Scientist: The target is an ABC transporter ATPase from Methylobacterium, with this sequence: MRALLPLIVFTALSAGAGAARAQSCDALVDKVTAETEAKTAERRSDYASFTAGPDMTLTLACGGPDLSSVGAQFRGANPPDRYYDLFGHAGHAVTGIDAAVITEAAHRAHATATKLRHSNVDLGGARVTCSAMVSPDKGPLTLCAVIENSNRS

The starting binder is: MKIKKYKVGSLIIELEFNENDEVRVLRIYREGGDKVVEIEFEHSADAIAFARDVWTLYAEDEEAKQ

Here is the predicted structure of the unmutated complex.
């Protein structure tokens, strides 16, 4: 903080308040990247996809009038611990909800989804949802997402 | 009852909306073939997120083949 005070003064003169607003979707992408080891694969103005290993991908939808959400896809029926870690950290980056809380919710939603194809766990400010399918081309798939709640949910 | 269809690779993704424009059922079929999955969702946002993520995964694989 003190080391930033002189730098902030020079940056504030040149960057101003506009830099803070320009970071909404870029800031979310940066936070997801920093909190996971995922690498950006595709980027649009309000959307990004990430690779996180041969079997795992992330998808980020940045909020505006729409809610922000991040999904994690695993090519398999039984995701490993690293998938749940990835998902928890990505969810924390987007929602601010503790990563461990998101990870636990994903385990519960996934366990139910293996039987019912889909399940969700409400966390107050967001919902964790997991779904399962057997893809004809890709075999079993697990798809979890953290979705910010709206006043219409 | 309204149904919207989205095609990606070999899949057709169907979203079935109720009278309140809420998604009741998501179905995925192989084009010209068997139903792959049918899921009833409690929240439209969940169904949309699932459909989007399946679509994205298949769209990325189609791009990799090109």
């Amino acid at each position: 903080m003190r080391a930033l005070l002189p730098l902030i003064v020079f940056t504030a003169l040149s960057a101003g308040a506009g830099a803070a607003r320009a970071q909404s979707c870029d800031a979310l992408v940066d936070k997801v990247t920093a909190e996971t080891e995922a690498k950006t694969a595709e980027r649009r103005s309000d959307y990004a996809s990430f690779t996180a290993g041969p079997d795992m991908t992330l998808t980020l939808a940045c909020g505006g009038p729409d809610l922000s959400s991040v999904g994690a896809q695993f090519r398999g029926a039984n995701p490993p611990d690293r998938y749940y870690d990835l998902f928890g950290h990505a969810g924390h980056a987007v929602t601010g909800i503790d990563a461990a809380v998101i990870t636990e919710a994903a385990h519960r939603a996934h366990a139910t989804a293996t039987k019912l194809r889909h399940s969700n766990v409400d966390l107050g400010g967001a919902r964790v949802t997991c779904s399962a399918m057997v893809s004809p081309d890709k075999g079993p798939l697990t798809l979890c997402a953290v979705i910010e709640n709206s006043n219409r949910s | 009852m309204k149904i919207k269809k989205y095609k990606v690779g070999s899949l057709i993704i169907e979203l079935e909306f109720n009278e309140n424009d809420e998604v009741r059922v998501l179905r995925i079929y192989r084009e010209g073939g068997d139903k792959v999955v049918e899921i009833e969702f409690e929240h439209s946002a969940d169904a949309i997120a699932f459909a989007r993520d399946v679509w994205t995964l298949y769209a990325e694989d189609e791009e990799a083949k090109q």

Colleague: All structures and binding effects here are computed predictions, not experimental findings.

Scientist: Which better describes the binder mutant Glu40Tyr: stronger than the starting design, or weaker?

Colleague: Far weaker, by prediction. Glu40, on the binder's fourth strand, has no steady contact with the target, and the mutant cannot be placed reliably, so the contacts don't explain the loss. The starting design remains the incumbent, our best so far.

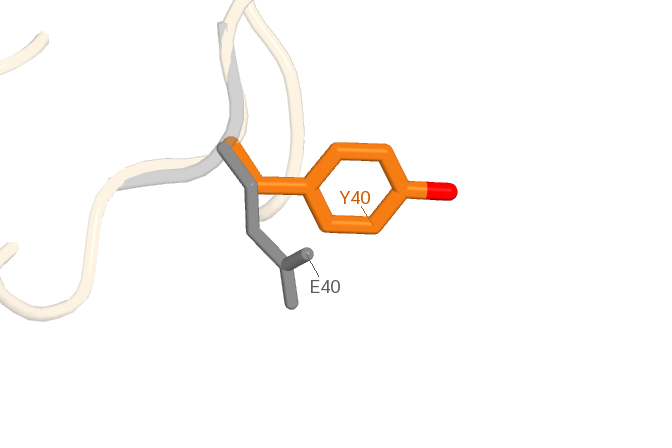
Glu40Tyr is laid onto the earlier pose, with the old side chain gray and the new one orange; target residues, otherwise blue, are too distant to appear. Dashes in these pictures mark polar contacts in a single prediction; a bond that most other predictions lack is treated as absent in the text.

Scientist: Sort Phe50Pro with Asp53Met into one of three bins: stronger binder, weaker binder, or no change.

Colleague: Weaker, by a large predicted margin. In the binder's helix, Phe50 rests against target Ser131 and Leu143, while Asp53 hydrogen-bonds to target Thr59 and touches Gln73. The mutant has no dependable pose. Proline may disrupt the helix, but the two changes aren't separated.

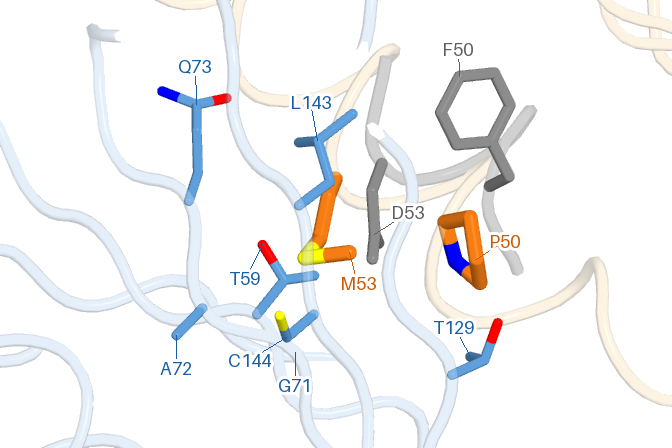
Phe50Pro and Asp53Met are shown with target residues including Thr59, Gln73 and Leu143.

Scientist: Arg30Lys with Glu63Lys: good idea or bad idea for binding?

Colleague: Good idea; predicted affinity rises, and this becomes the incumbent. Binder position 30, on the third strand, touches target Pro136 either way. Binder Glu63 sits near the similarly negative target Glu42, whereas Lys63 forms a salt bridge with it. Turning repulsion into attraction plausibly helps, though neither change appears alone.

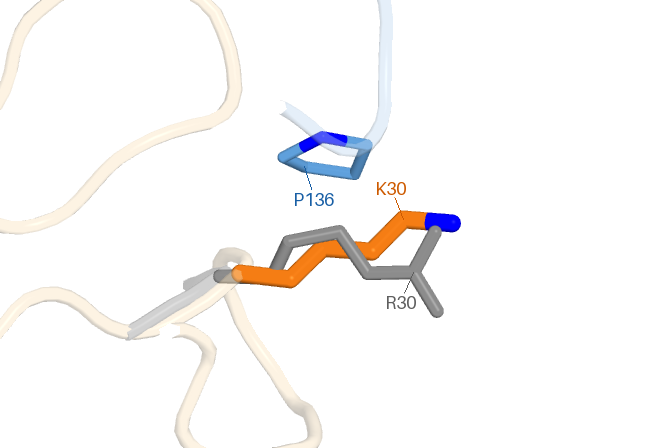
Arg30Lys is shown beside target Pro136.

Scientist: Is binding lower or higher after Ala45Tyr with Asp46Trp?

Colleague: Much lower, as modelled. On the binder's helix, Ala45 only grazes target Arg127 and Ile147, but Asp46 makes a salt bridge with that arginine and lies against target Thr129. No convincing pose emerges for the mutant. Lost charge pairing, added bulk or both could be responsible.

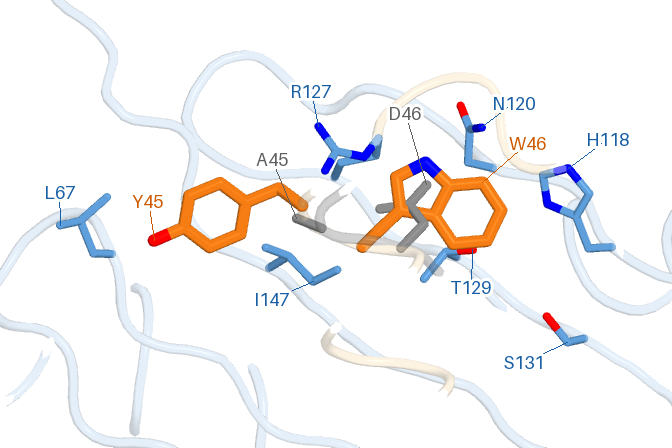
Ala45Tyr and Asp46Trp are laid onto the earlier pose near target Arg127, Thr129 and Ile147.

Scientist: What happens to binding if we go with Glu40Pro and Thr56Asp?

Colleague: It is predicted to get far weaker. In this incumbent, Glu40 makes a backbone hydrogen bond to target His118, and the helix residue Thr56 bonds to target Tyr47 and touches Thr59. The mutant's placement is uncertain. Proline might distort the strand, while aspartate puts a charge where a neutral side chain fits.

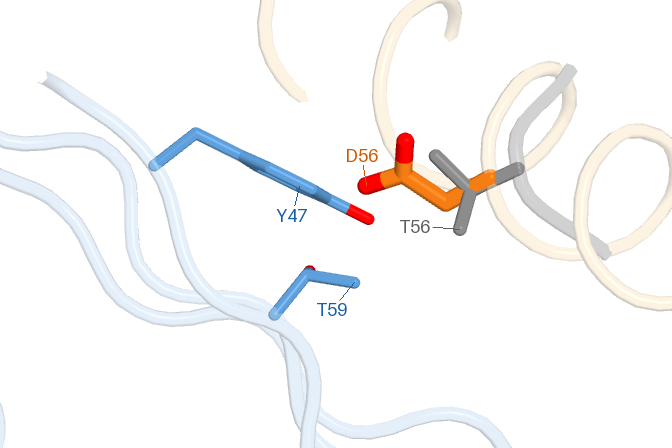
Thr56Asp is shown with target Tyr47 and Thr59.

Scientist: Does Ile48Phe with Tyr58Arg make a stronger binder than the incumbent, or a weaker one?

Colleague: A much weaker one, in the predictions. Both sit on the binder's helix. Ile48 has no steady target contact, while Tyr58 hydrogen-bonds to target Ser135 and leans on Asp137 and Lys138. Arginine could be repelled by that lysine, but without a trustworthy pose or separate mutants, the cause stays open.

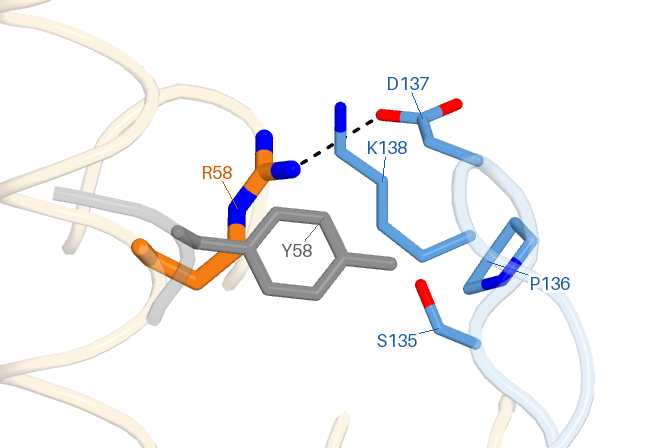
Tyr58Arg is shown beside target Ser135, Pro136, Asp137 and Lys138.

Scientist: Which bin takes His43Tyr: stronger, weaker or no change?

Colleague: Stronger, by prediction, so it joins Lys30 and Lys63 in the incumbent. Binder position 43 lies in the loop before the helix, and both side chains rest against target Arg127. Tyrosine's larger ring may offer a better surface for the arginine's flat, positively charged end.

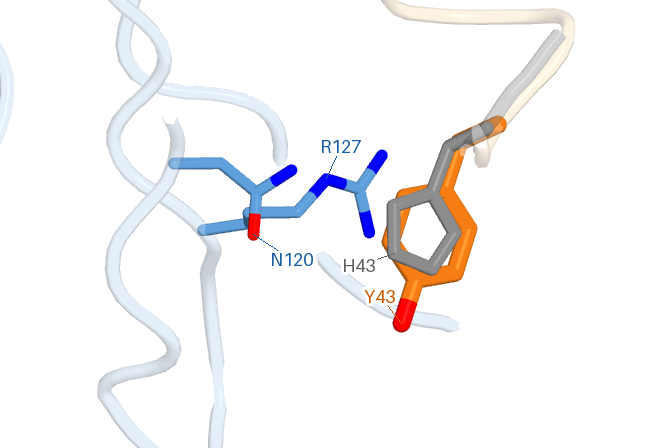
His43Tyr is shown with target Asn120 and Arg127.

Scientist: Is Glu60Gln a good idea or a bad one?

Colleague: Neither, really. Predicted binding holds steady, and the incumbent keeps Glu60. Both side chains reach from the helix to hydrogen-bond with target Ser49, which suggests this contact doesn't need a negative charge.

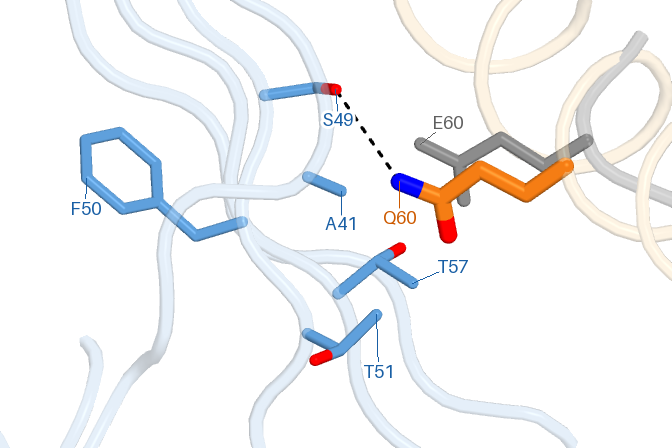
Glu60Gln is shown with target residues including Ser49, Thr51 and Thr57.

Scientist: After Tyr43Ser with Asp53Met, is binding lower or higher?

Colleague: Far lower, as computed. Binder Ser43 hydrogen-bonds to target Arg127, replacing the ring's packing. Binder Met53 gives up aspartate's side-chain hydrogen bonds to target Thr59 and Gln73, but makes a backbone bond with Gln73 and nestles against Gly71, Gln73, Leu143 and Cys144. Either trade could be costly.

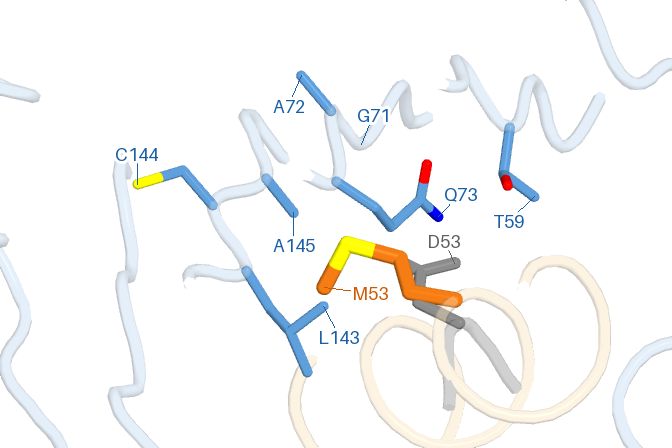
Asp53Met is shown among target residues including Gly71, Gln73, Leu143 and Cys144.

Scientist: What happens to binding with Phe50Ile?

Colleague: It improves greatly in the predictions, and Ile50 is carried forward. Both helix side chains touch target Ser131 and Leu143, but isoleucine meets Thr129 in place of Met133. The pose shifts: binder Lys30 gains a salt bridge to target Asp137, while binder Ser10 loses its hydrogen bond there. The smaller, branched side chain may let the helix settle better against the target's strands.

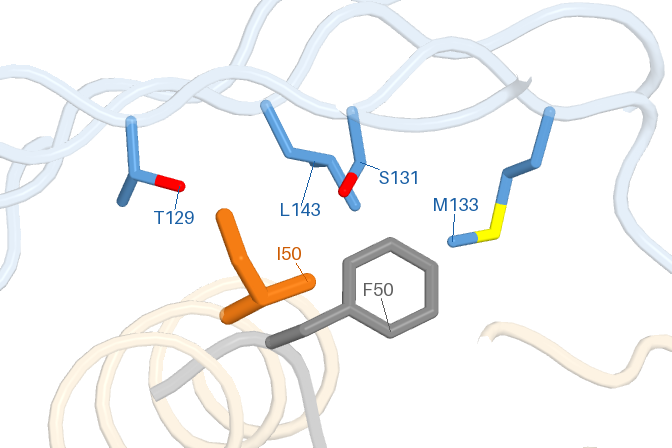
Phe50Ile is shown with target Thr129, Ser131, Met133 and Leu143.

Scientist: Which describes Thr56Asp with Glu60Lys: stronger than the incumbent, or weaker?

Colleague: Far weaker, as modelled. Binder Asp56 keeps the hydrogen bond to target Tyr47, loses the one to Thr59, and brings negative charge near target Glu42. Binder Lys60 only skims target Thr51 and Thr57, where glutamate sits snugly. Repulsion and looser packing may both contribute.

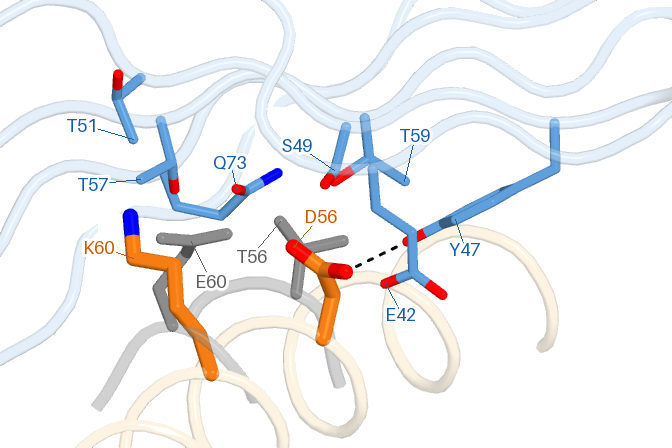
Thr56Asp and Glu60Lys are shown with target residues including Glu42, Tyr47, Thr51 and Thr57.

Scientist: Sort Tyr43Glu: stronger binder, weaker binder, or no change.

Colleague: Weaker, with a large predicted drop. Binder Tyr43 lies against target Asn120 and Arg127, while glutamate finds no lasting contact. An opposite charge is apparently no substitute for the ring beside this arginine.

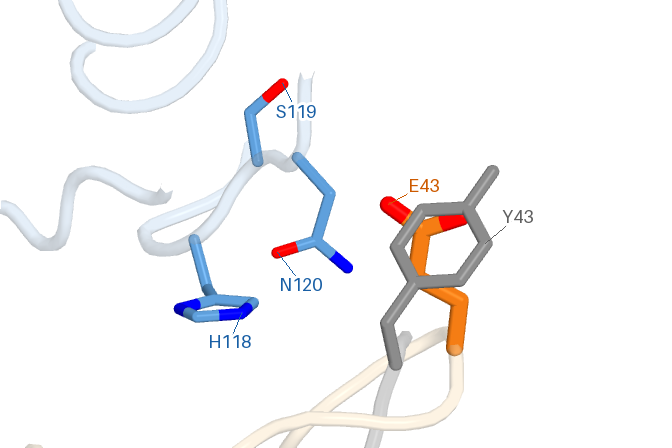
Tyr43Glu is shown near target His118, Ser119 and Asn120, with the old binder laid onto the new pose.

Scientist: Leu15Tyr with Asp46Glu: good or bad for binding?

Colleague: Bad; predicted binding drops sharply. Leu15, on the binder's second strand, brushes target Val9, and tyrosine makes no steady contact. Binder Glu46 hydrogen-bonds to target Asn120 and Thr129 but lacks aspartate's salt bridge to Arg127. Its extra length may misplace the charge, although the other change could matter too.

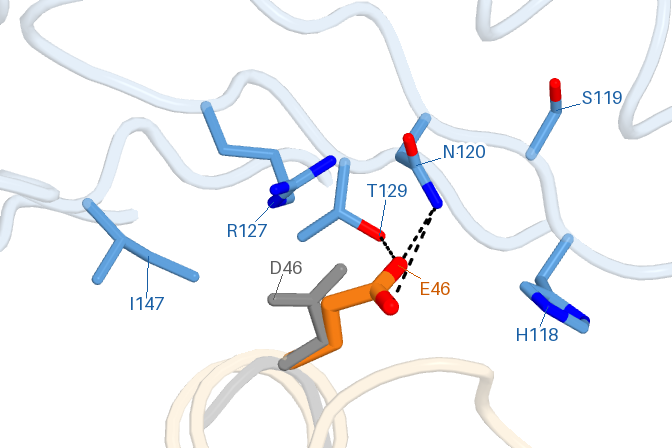
Asp46Glu is shown with target residues including Asn120, Arg127 and Thr129.

Scientist: Is binding lower or higher after Asp53Met with Tyr58Asp?

Colleague: Neither; it is predicted to be essentially the same, so the incumbent stays. Binder Met53 trades some hydrogen bonding for broader packing, adding target Thr59 and Ala72. Binder Asp58 loses tyrosine's hydrogen bond to target Asp137 and faces its like charge, but forms a salt bridge with target Lys138. Gains and losses may cancel.

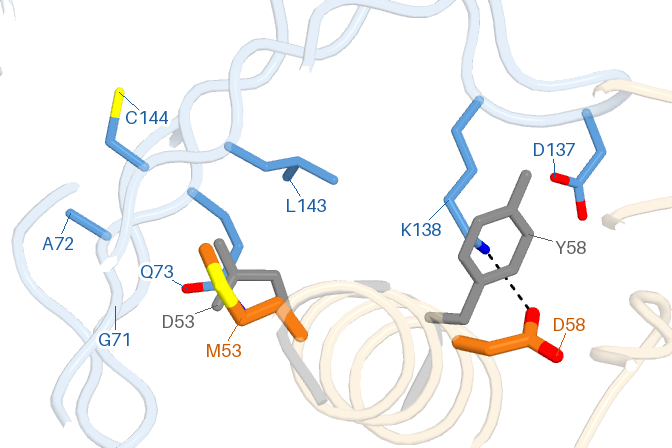
Asp53Met and Tyr58Asp are shown with target residues including Gln73, Asp137, Lys138 and Leu143.

Scientist: What happens if we go with Asp53Tyr?

Colleague: Predicted binding gets weaker. Binder Asp53 hydrogen-bonds to target Gln73 and the backbone of Cys144; tyrosine bonds to the backbone of target Gly71 instead. Binder Ala45 and Ala49 also lose touch with target Ile147, suggesting that the bulky ring nudges the helix out of place.

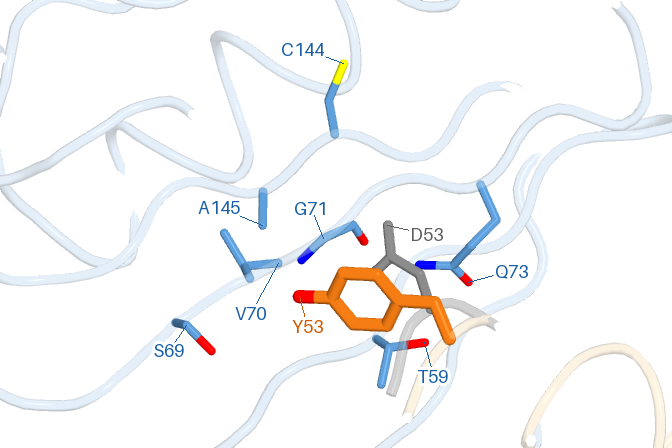
Asp53Tyr is shown with target residues including Thr59, Gly71, Gln73 and Cys144.

Scientist: Is Lys35Leu with Tyr43Val a stronger binder than the incumbent, or a weaker one?

Colleague: A far weaker one, by prediction. The binder's loop residue Lys35 lightly touches target Val134, Ser135 and Pro136, and valine removes the ring that meets target Asn120 and Arg127. Losing that ring is a plausible cause, but the changes come together and the mutant's pose is unresolved.

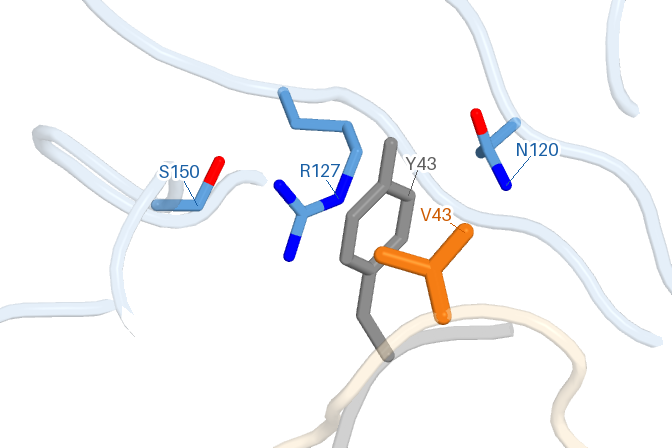
Tyr43Val is laid onto the earlier pose beside target Asn120, Arg127 and Ser150.

Scientist: Where does Glu60Lys alone belong: stronger, weaker or no change?

Colleague: Weaker, as computed. Lysine loosens the contact with target Thr51 and Thr57, and binder Lys63 loses both its salt bridge to target Glu42 and its hydrogen bond to the backbone of Ala41. Since glutamine is tolerated in an earlier incumbent, lysine's length or positive charge may matter more than losing the acid.

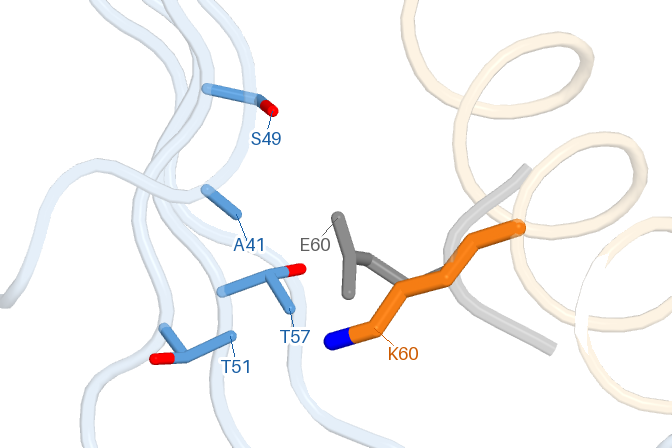
Glu60Lys is shown with target Ala41, Ser49, Thr51 and Thr57.

Scientist: Tyr43Met: good idea or bad idea?

Colleague: Bad idea; modelled binding falls steeply. Methionine still reaches target Arg127 but no longer meets Asn120. A flexible hydrophobic chain seems unable to replace the broad, flat ring in this binder loop.

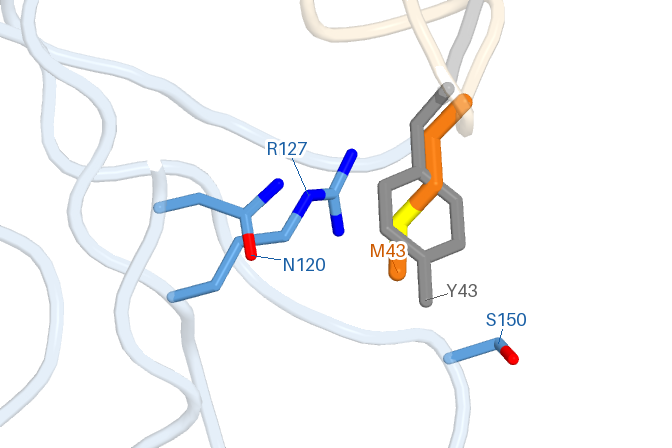
Tyr43Met is shown with target Asn120, Arg127 and Ser150.

Scientist: Does Lys35Ser leave binding lower or higher?

Colleague: Lower, in the predictions. The short serine loses lysine's glancing contacts with target Val134, Ser135 and Pro136. Farther away, the binder's helix gains contacts with target Tyr47 and Thr59 but loses some with Thr129 and Ile147. The local contacts are too faint to explain much, so the effect may be indirect.

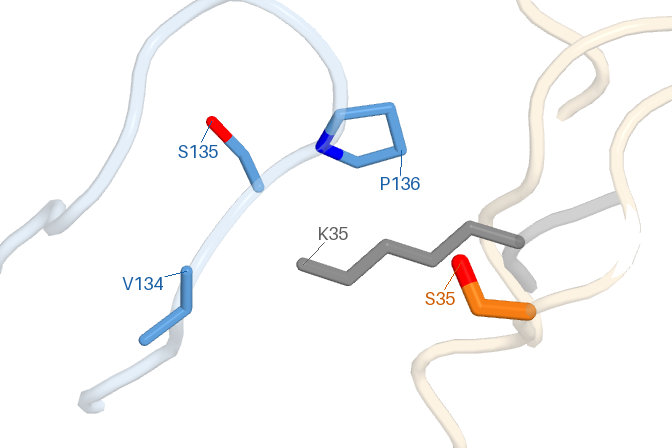
Lys35Ser is shown with target Val134, Ser135 and Pro136.

Scientist: Which design ranks best overall?

Colleague: The one carrying Arg30Lys, His43Tyr, Phe50Ile and Glu63Lys, with a confidently modelled interface and far stronger predicted binding than the start. Its sequence is: MKIKKYKVGSLIIELEFNENDEVRVLRIYKEGGDKVVEIEFEYSADAIAIARDVWTLYAEDEKAKQ

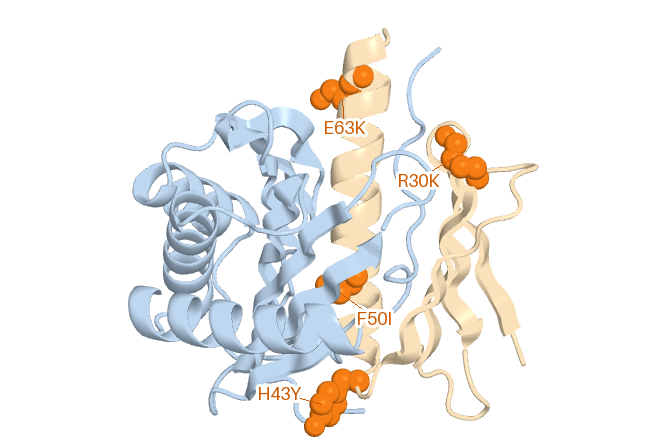
The final complex shows the target in pale blue and the binder in pale orange, with side chains that differ from the start as orange spheres.

Scientist: What does this target want from a binder?

Colleague: The predictions favor a helix lying against the target's strands. Single changes give the clearest preferences: compact, branched isoleucine at binder position 50, against target Thr129, Ser131 and Leu143, and aromatic tyrosine at binder position 43, against target Asn120 and Arg127.

Paired changes suggest, less firmly, a short acid at binder position 46 for target Arg127, a neutral hydrogen-bonding side chain at 56 for target Tyr47, and a positive charge at 63 for target Glu42. The best design also pairs its Lys30 with target Asp137 and its Asp61 with target Arg75 and Lys138. Binder Asp53 and Tyr58 supply hydrogen bonds and packing, though methionine and aspartate together do about as well.

On the binder, the predictions favor avoiding nonaromatic residues at 43, tyrosine at 40 or 53, lysine at 60 and serine at 35. Proline in the interface strand or helix, and extra bulk at 45 and 46, also look unfavorable, although that evidence comes only from paired changes.